Design review of a minibinder against a Listeria grayi ABM domain

The target was an ABM domain-containing protein from Listeria grayi.

Target sequence: MIFIQARLTVKTEKIDTFVEKAQSLIAASTAETGNVRYELVKAVDQPNVFYMLEQWQDAAAVASHNESAHFKGFSEQSAILLEANPEITLLQPLKEGNN

Starting binder sequence: SEELAKRLKRMMSELGEKVDDKEAKEIAKEVESYDGSESLQEFVEKVLKKVDFVKNSSLRRLFIFRLSMMLVAIKLYNQ

Here is the predicted structure of the unmutated complex.
């Protein structure tokens, strides 16, 4: 089980366009084999900061997503929509807990 | 490795950049040095110094997006 967080800082004047494009990406990505979760959330106190929260079954599912037309197309839009570099984080669950 | 260099060159070509084999190999060597001691963000910044030839800021942002997701996939493959 693989968790990915993409922090996206959007140009203020492009927020409506960004949300529209992200909704198309979400629809296509949730239809992929091996996708468990693909959600866009908004930072309450930072109206131009969004996170894409992703969960995938395995590494093959992530690799397939990266080669998809919908991801490649969305990544190309980032040149127009974002005002900062995207910040991609791979997250891992704690296996042993807190002691 | 030679395979990672081919992947990088293919990715750069898809973005409209022409990268010679030497440049792709240099970037591949840097990417292969990732051992997890740094955050992914810090490591991406190191790789970006190697691709100074990508001057267009919009194209650099696209490259960062694609590179970051490629590195995630590579890290997962090596686990």
């Amino acid at each position: 089980m693989i968790f990915i967080q993409a922090r996206l800082t959007v140009k203020t004047e492009k927020i409506d366009t960004f949300v529209e494009k992200a909704q198309s990406l979400i629809a296509a990505s949730t239809a992929e084999t091996g996708n468990v979760r693909y959600e866009l959330v908004k930072a309450v106190d930072q109206p131009n900061v969004f996170y894409m929260l992703e969960q995938w079954q395995d590494a093959a599912a992530v690799a397939s997503h990266n080669e998809s037309a919908h991801f490649k197309g969305f990544s190309e839009q980032s040149a127009i929509l974002l005002e900062a570099n995207p910040e991609i984080t791979l997250l891992q669950p704690l296996k042993e807990g807190n002691n | 490795s030679e395979e990672l260099a081919k992947r990088l060159k293919r990715m750069m070509s898809e973005l409209g950049e022409k990268v010679d084999d030497k440049e792709a190999k240099e970037i591949a060597k840097e990417v292969e040095s990732y051992d997890g001691s740094e955050s992914l963000q810090e490591f991406v910044e190191k790789v970006l110094k190697k691709v100074d030839f990508v001057k267009n800021s919009s194209l650099r942002r696209l490259f960062i997006f694609r590179l970051s997701m490629m590195l995630v996939a590579i890290k997962l493959y090596n686990q």

Every judgment of binding here was computed from a predicted structure, and neither structures nor outcomes were measured.

Round 1 applied R61K/L62V to helix 4 of the starting binder. R61 had lain along target L82 to N85, hydrogen bonding to the backbone of L82 and A84, while L62 touched target S75 and E76. The pair was predicted to be advantageous and became the template, the best design so far and the base for further edits. K61 lost those hydrogen bonds, V62 added target A79, and binder Q79 gained a hydrogen bond to target Q92. Smaller side chains may have seated the helix better, but neither edit was tested alone.

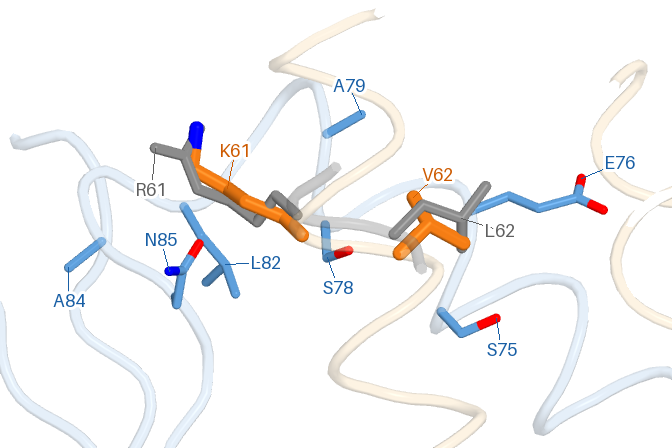
R61K/L62V near target S75, E76, A79 and L82, with old side chains gray, new ones orange and target residues blue. Here and below, any dashes link polar atoms that lie close in one sampled model; the description keeps to bonds found in a majority of the models.

Round 2 made A73V in helix 4, where alanine had touched target A63. The modelled interaction got stronger, and the edit was kept. Valine reached both V62 and A63 on the target helix, probably filling nonpolar space well enough to outweigh a lost salt bridge between binder R10 and target E67.

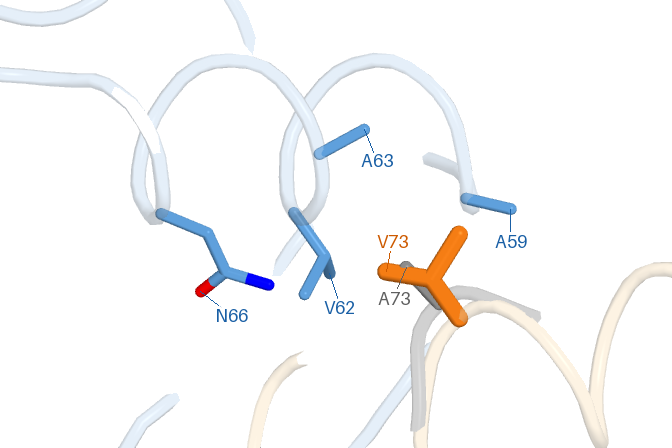
A73V beside target V62 and A63.

Round 3 tried I64V, shortening a helix 4 residue that rested on target N85 and P86. Predicted binding was about the same, so the template stayed. Valine met the same residues, suggesting that isoleucine's extra carbon contributed little.

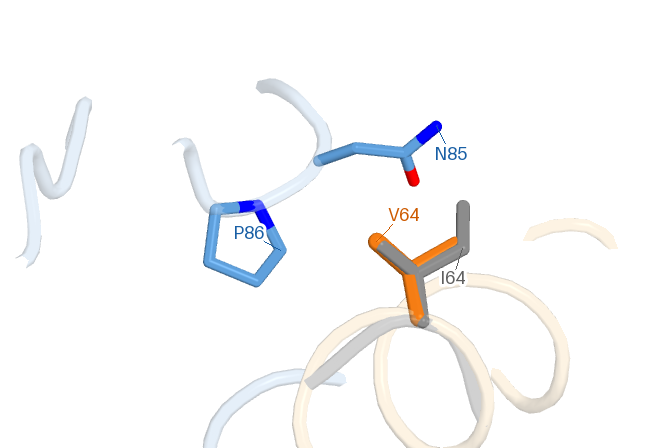
I64V beside target N85 and P86.

Round 4 combined I64F/M69I in helix 4. I64 had touched target N85 and P86, and M69 had sat among target I4, N66, F71 and I88. The pair was expected to hurt and was dropped. F64 found no new partners, I69 lost target I4 and a backbone hydrogen bond to N66, and binder R66 lost its polar links. A bulky ring or a branched replacement for flexible methionine may have shifted the helix.

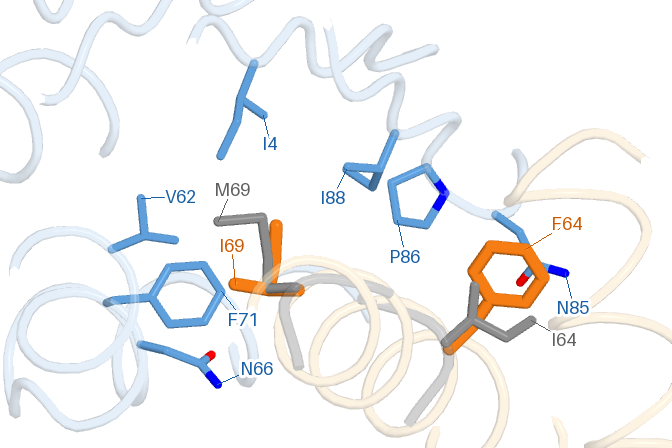
I64F/M69I with target I4, N66, F71, N85 and P86.

Round 5 introduced V73P at the contact with target V62 and A63. This design was predicted to bind more weakly, and valine stayed. Proline touched target A59 and A63, leaving target V62 to binder V72. Lacking a backbone amide hydrogen, it probably also disturbed the helix.

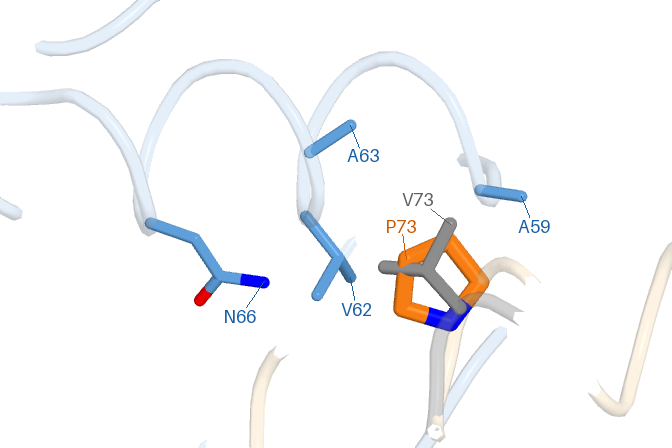
V73P near target A59, V62 and A63.

Round 6 made Q41D/R66K/Y77R. Q41, in helix 3, had touched target E87. In helix 4, R66 had hydrogen bonded to target K72 and S75 and paired with E76, and Y77 had touched target A59. The set was predicted to be tolerated but was not adopted. D41 put a negative charge near target E87, K66 kept the salt bridge without the hydrogen bonds, and R77 only grazed the target. A new hydrogen bond from binder S58 to the backbone of target A79 may have offset some losses.

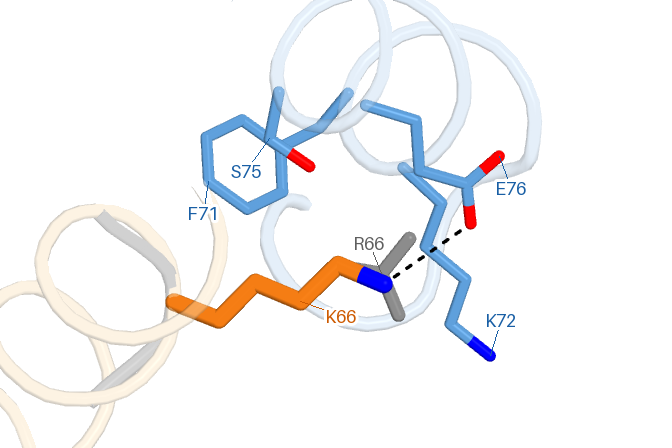
R66K near target K72, S75 and E76.

Round 7 tested Q41E/F63H/F65W. Q41 had touched target E87. In helix 4, F63 had no lasting target contact, while F65 occupied a pocket lined by target L8, F71, F74, P86 and I88. Predicted binding was weaker, and the set was discarded. W65 kept the pocket contacts, H63 found no partner, and E41 sat near the like charge of target E87. Repulsion or poorer packing within the binder could have contributed, although round 6 had tolerated an acid at 41.

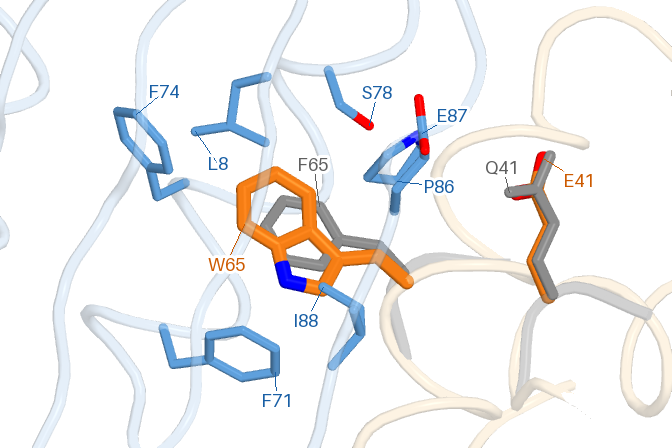
F65W and Q41E with target L8, F71, F74, E87 and I88.

Round 8 made M69Q, where methionine had touched target I4, N66, F71 and I88. The modelled interaction held level, and the template was unchanged. Glutamine gave up target I4 and I88 but added a hydrogen bond to N66, apparently an even trade.

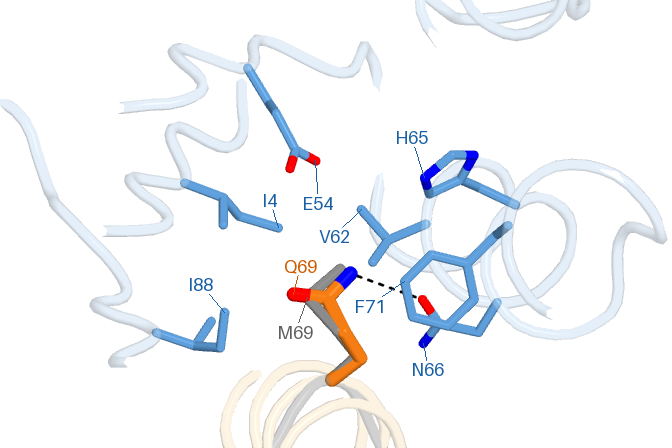
M69Q among target I4, N66, F71 and I88.

Round 9 tried M69R/L76I, replacing that same methionine and a helix 4 leucine that lay against target I2, A59 and L90. The pair was predicted to be tolerated, without displacing the template. I76 kept leucine's partners. R69 lost target I4 but gained a salt bridge to E54 and a hydrogen bond to N66, again suggesting that polar contacts could replace some packing here.

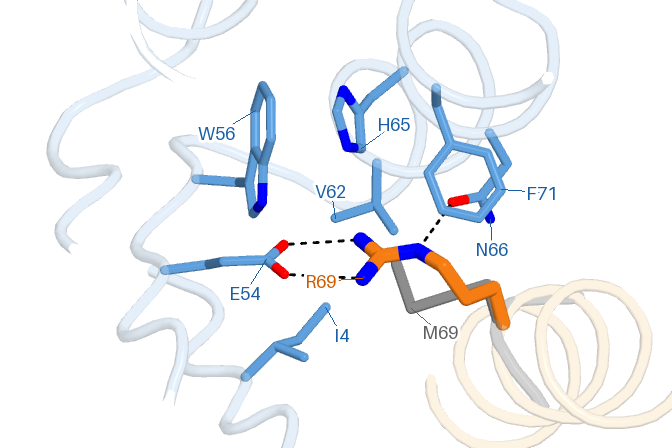
M69R near target E54, N66 and F71.

Round 10 made R66Q, removing the arginine linked to target K72, S75 and E76. Predicted binding hardly moved, and arginine was retained. Glutamine hydrogen bonded to target S75 and leaned on F71, so the salt bridge appeared dispensable.

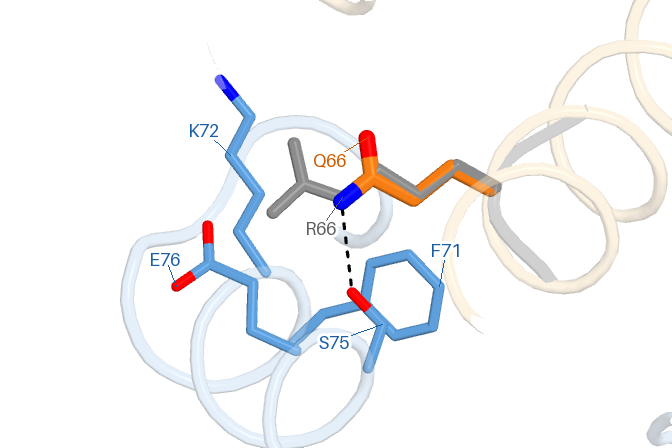
R66Q with target F71, K72, S75 and E76.

Round 11 placed V72F/Y77L late in helix 4. V72 had touched target I4 and L90, and Y77 had touched target A59. The combination was predicted to be damaging and was set aside. L77 kept its partner and F72 additionally reached target I88 and T89, but binder L40 lost target I88 and binder K75 lost target L90. The ring may have crowded its neighbours off the target strand.

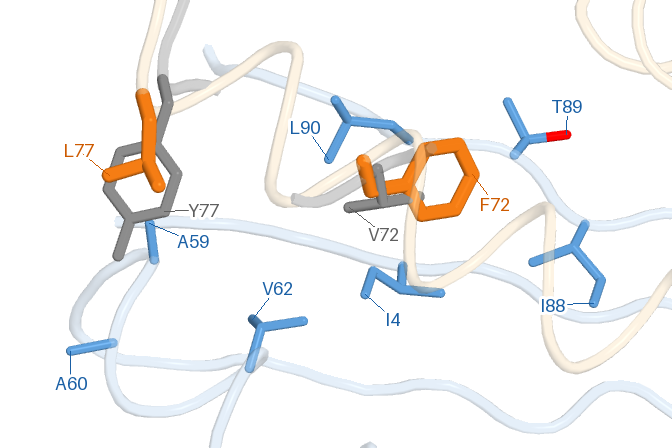
V72F/Y77L near target I4, A59, I88 and L90.

Round 12 combined L40F/L59K/F65W. L40, in helix 3, had touched target I88, L59 in helix 4 had no stable partner, and F65 sat in the pocket by target F71 and F74. The result was predicted to bind more tightly and became the template. F40 met target L90, K59 stayed off the interface, and W65 kept most pocket contacts. Larger aromatics may have fitted the nonpolar surface better, but F65W had also appeared in round 7 and could not be credited alone.

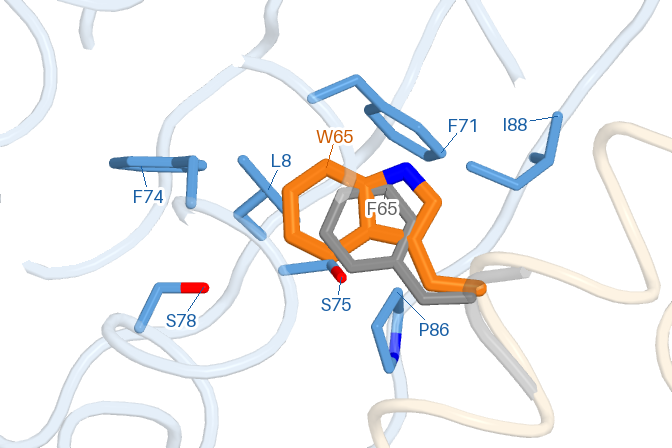
F65W among target L8, F71, F74, P86 and I88.

Round 13 made E38I in a binder loop with no persistent target contact. The edit was expected to hurt and was not kept. Isoleucine made no steady contact either, so the interface offered no explanation.

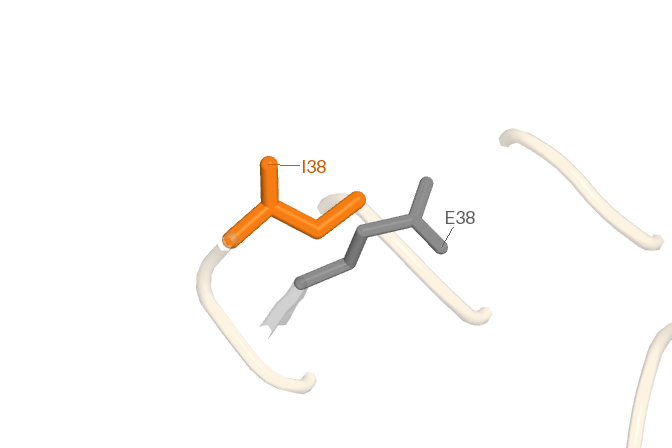
E38I, with no target residue close enough to draw.

Round 14 returned to I64V, with isoleucine now touching only target N85. It was again predicted to be neutral and was left out. Valine held that contact, which seemed not to need the longer side chain.

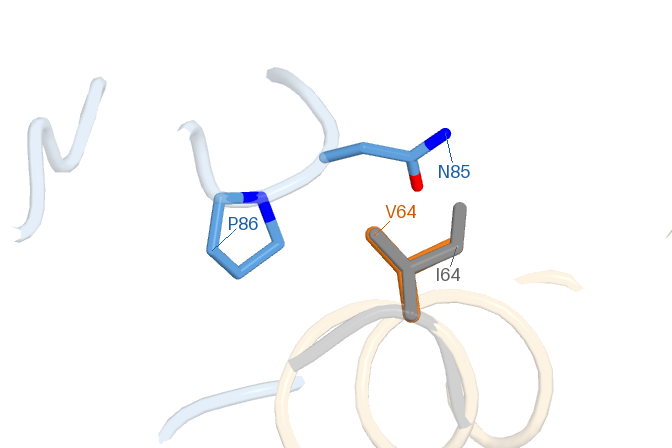
I64V next to target N85 and P86.

Round 15 tried V44A at a helix 3 position that did not engage the target. Predicted binding was stronger, and alanine joined the template. It too stayed off the target, while binder E14 settled against target K72 and binder K61 and V72 lost some packing. These shifts did not clearly explain the gain, which may have come from repacking within the binder.

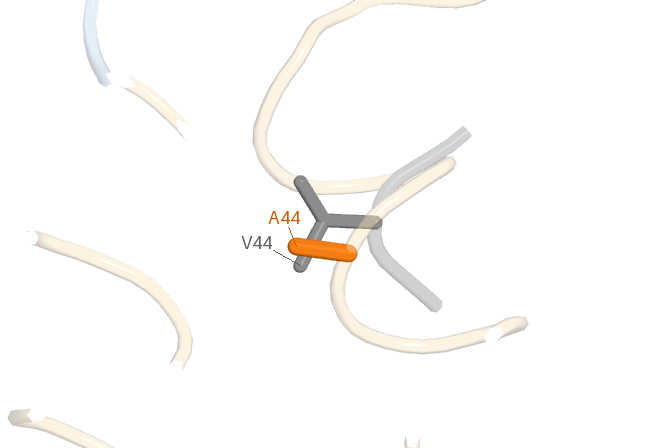
V44A, with no target residue in drawing range.

Round 16 made V73W, where valine had rested on target V62 and A63. The modelled interaction got far weaker, so valine remained. Tryptophan kept only target A63 and was probably too large for this close approach between helices.

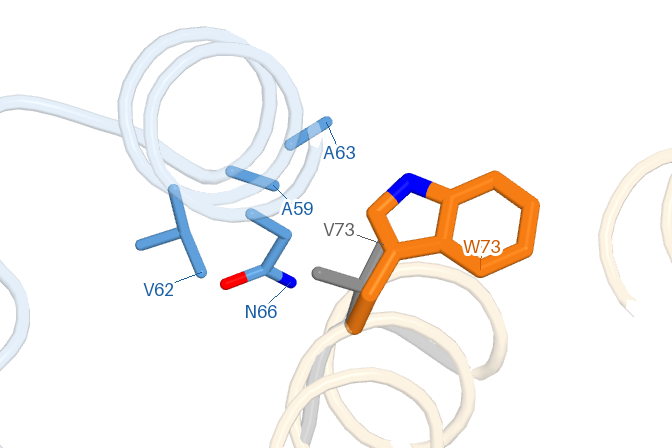
V73W beside target A59, V62, A63 and N66.

Round 17 tested K61L/L76K. K61 had touched target L82 and A84, and L76 had touched target I2, A59 and L90. The pair was predicted to be damaging and was dropped. L61 met only target N85, K76 lost target A59, and binder V72 lost target L90. A charge on the nonpolar patch around position 76 was a plausible cause, though the edits were not separated.

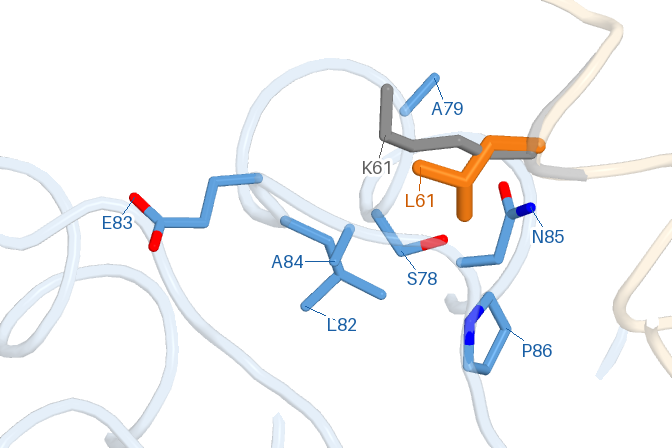
K61L near target L82, A84 and N85.

Round 18 made I27L/V54I, in helix 2 and a loop, neither in regular contact with the target. The pair was expected to help and was carried forward. The new residues also lay off the interface, leaving the gain unexplained by contacts.

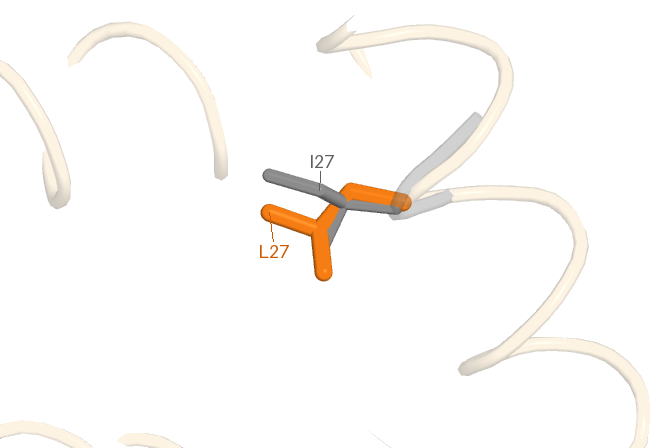
I27L, with no target residue near enough to show.

Round 19 tried K61W/K75M in helix 4. K61 had lain against target L82, A84 and N85, and K75 against target L90. Predicted binding was far weaker, and the template stood. W61 added target E83 and a hydrogen bond to N85, but M75 left the target and binder I64 lost target N85. Bulk at 61, the lost contact at 75, or both may have been responsible.

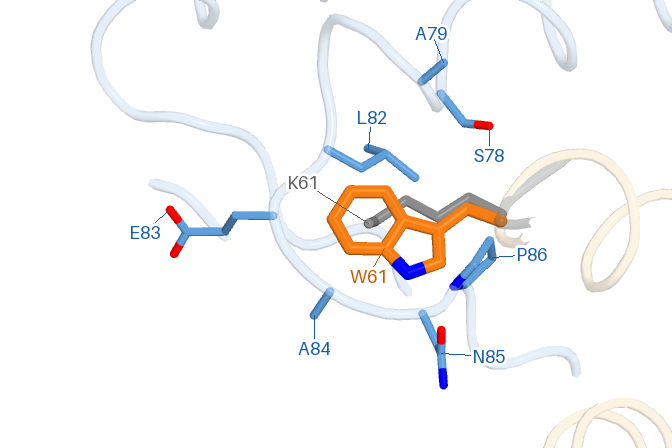
K61W beside target L82, E83, A84 and N85.

The best design was the template from round 18, carrying I27L/L40F/V44A/V54I/L59K/R61K/L62V/F65W/A73V. It was predicted to bind far more tightly than the start, with a confidently modelled interface.

Final binder sequence: SEELAKRLKRMMSELGEKVDDKEAKELAKEVESYDGSESFQEFAEKVLKKVDFIKNSSKRKVFIWRLSMMLVVIKLYNQ

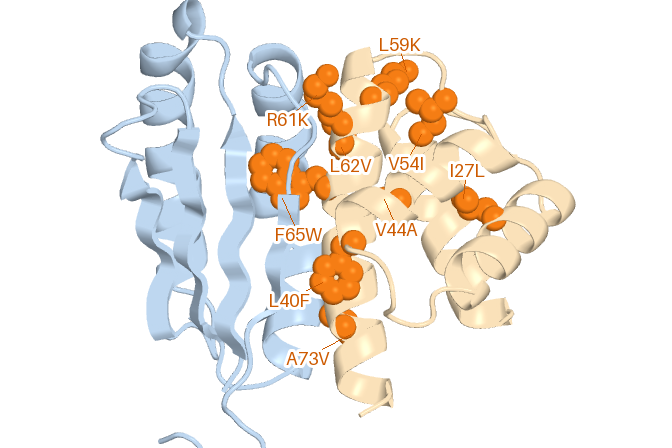
The final complex, with the target pale blue, the binder pale orange and side chains that differ from the start as orange spheres.

Overall, the predictions favored a largely nonpolar face on helix 4. It carried an aromatic at binder 65, in the pocket of target L8, F71, F74 and I88, and leucine or isoleucine at 76 against target I2, A59 and L90, with binder F40 alongside from helix 3. Valine at 73, facing target V62 and A63, was the only interface edit predicted to help on its own. Lysine at binder 61 and valine at 62 were favored as a pair. Binder 64 accepted isoleucine or valine, while 66 and 69 accepted long polar side chains. Modest nonpolar edits away from the interface also improved predicted binding.

The predictions argued against proline or tryptophan at binder 73 and isoleucine at 38. With less certainty, because the edits came in groups, they disfavored phenylalanine at 64 or 72, isoleucine at 69, lysine at 76, and nonpolar replacements for the lysines at 61 and 75.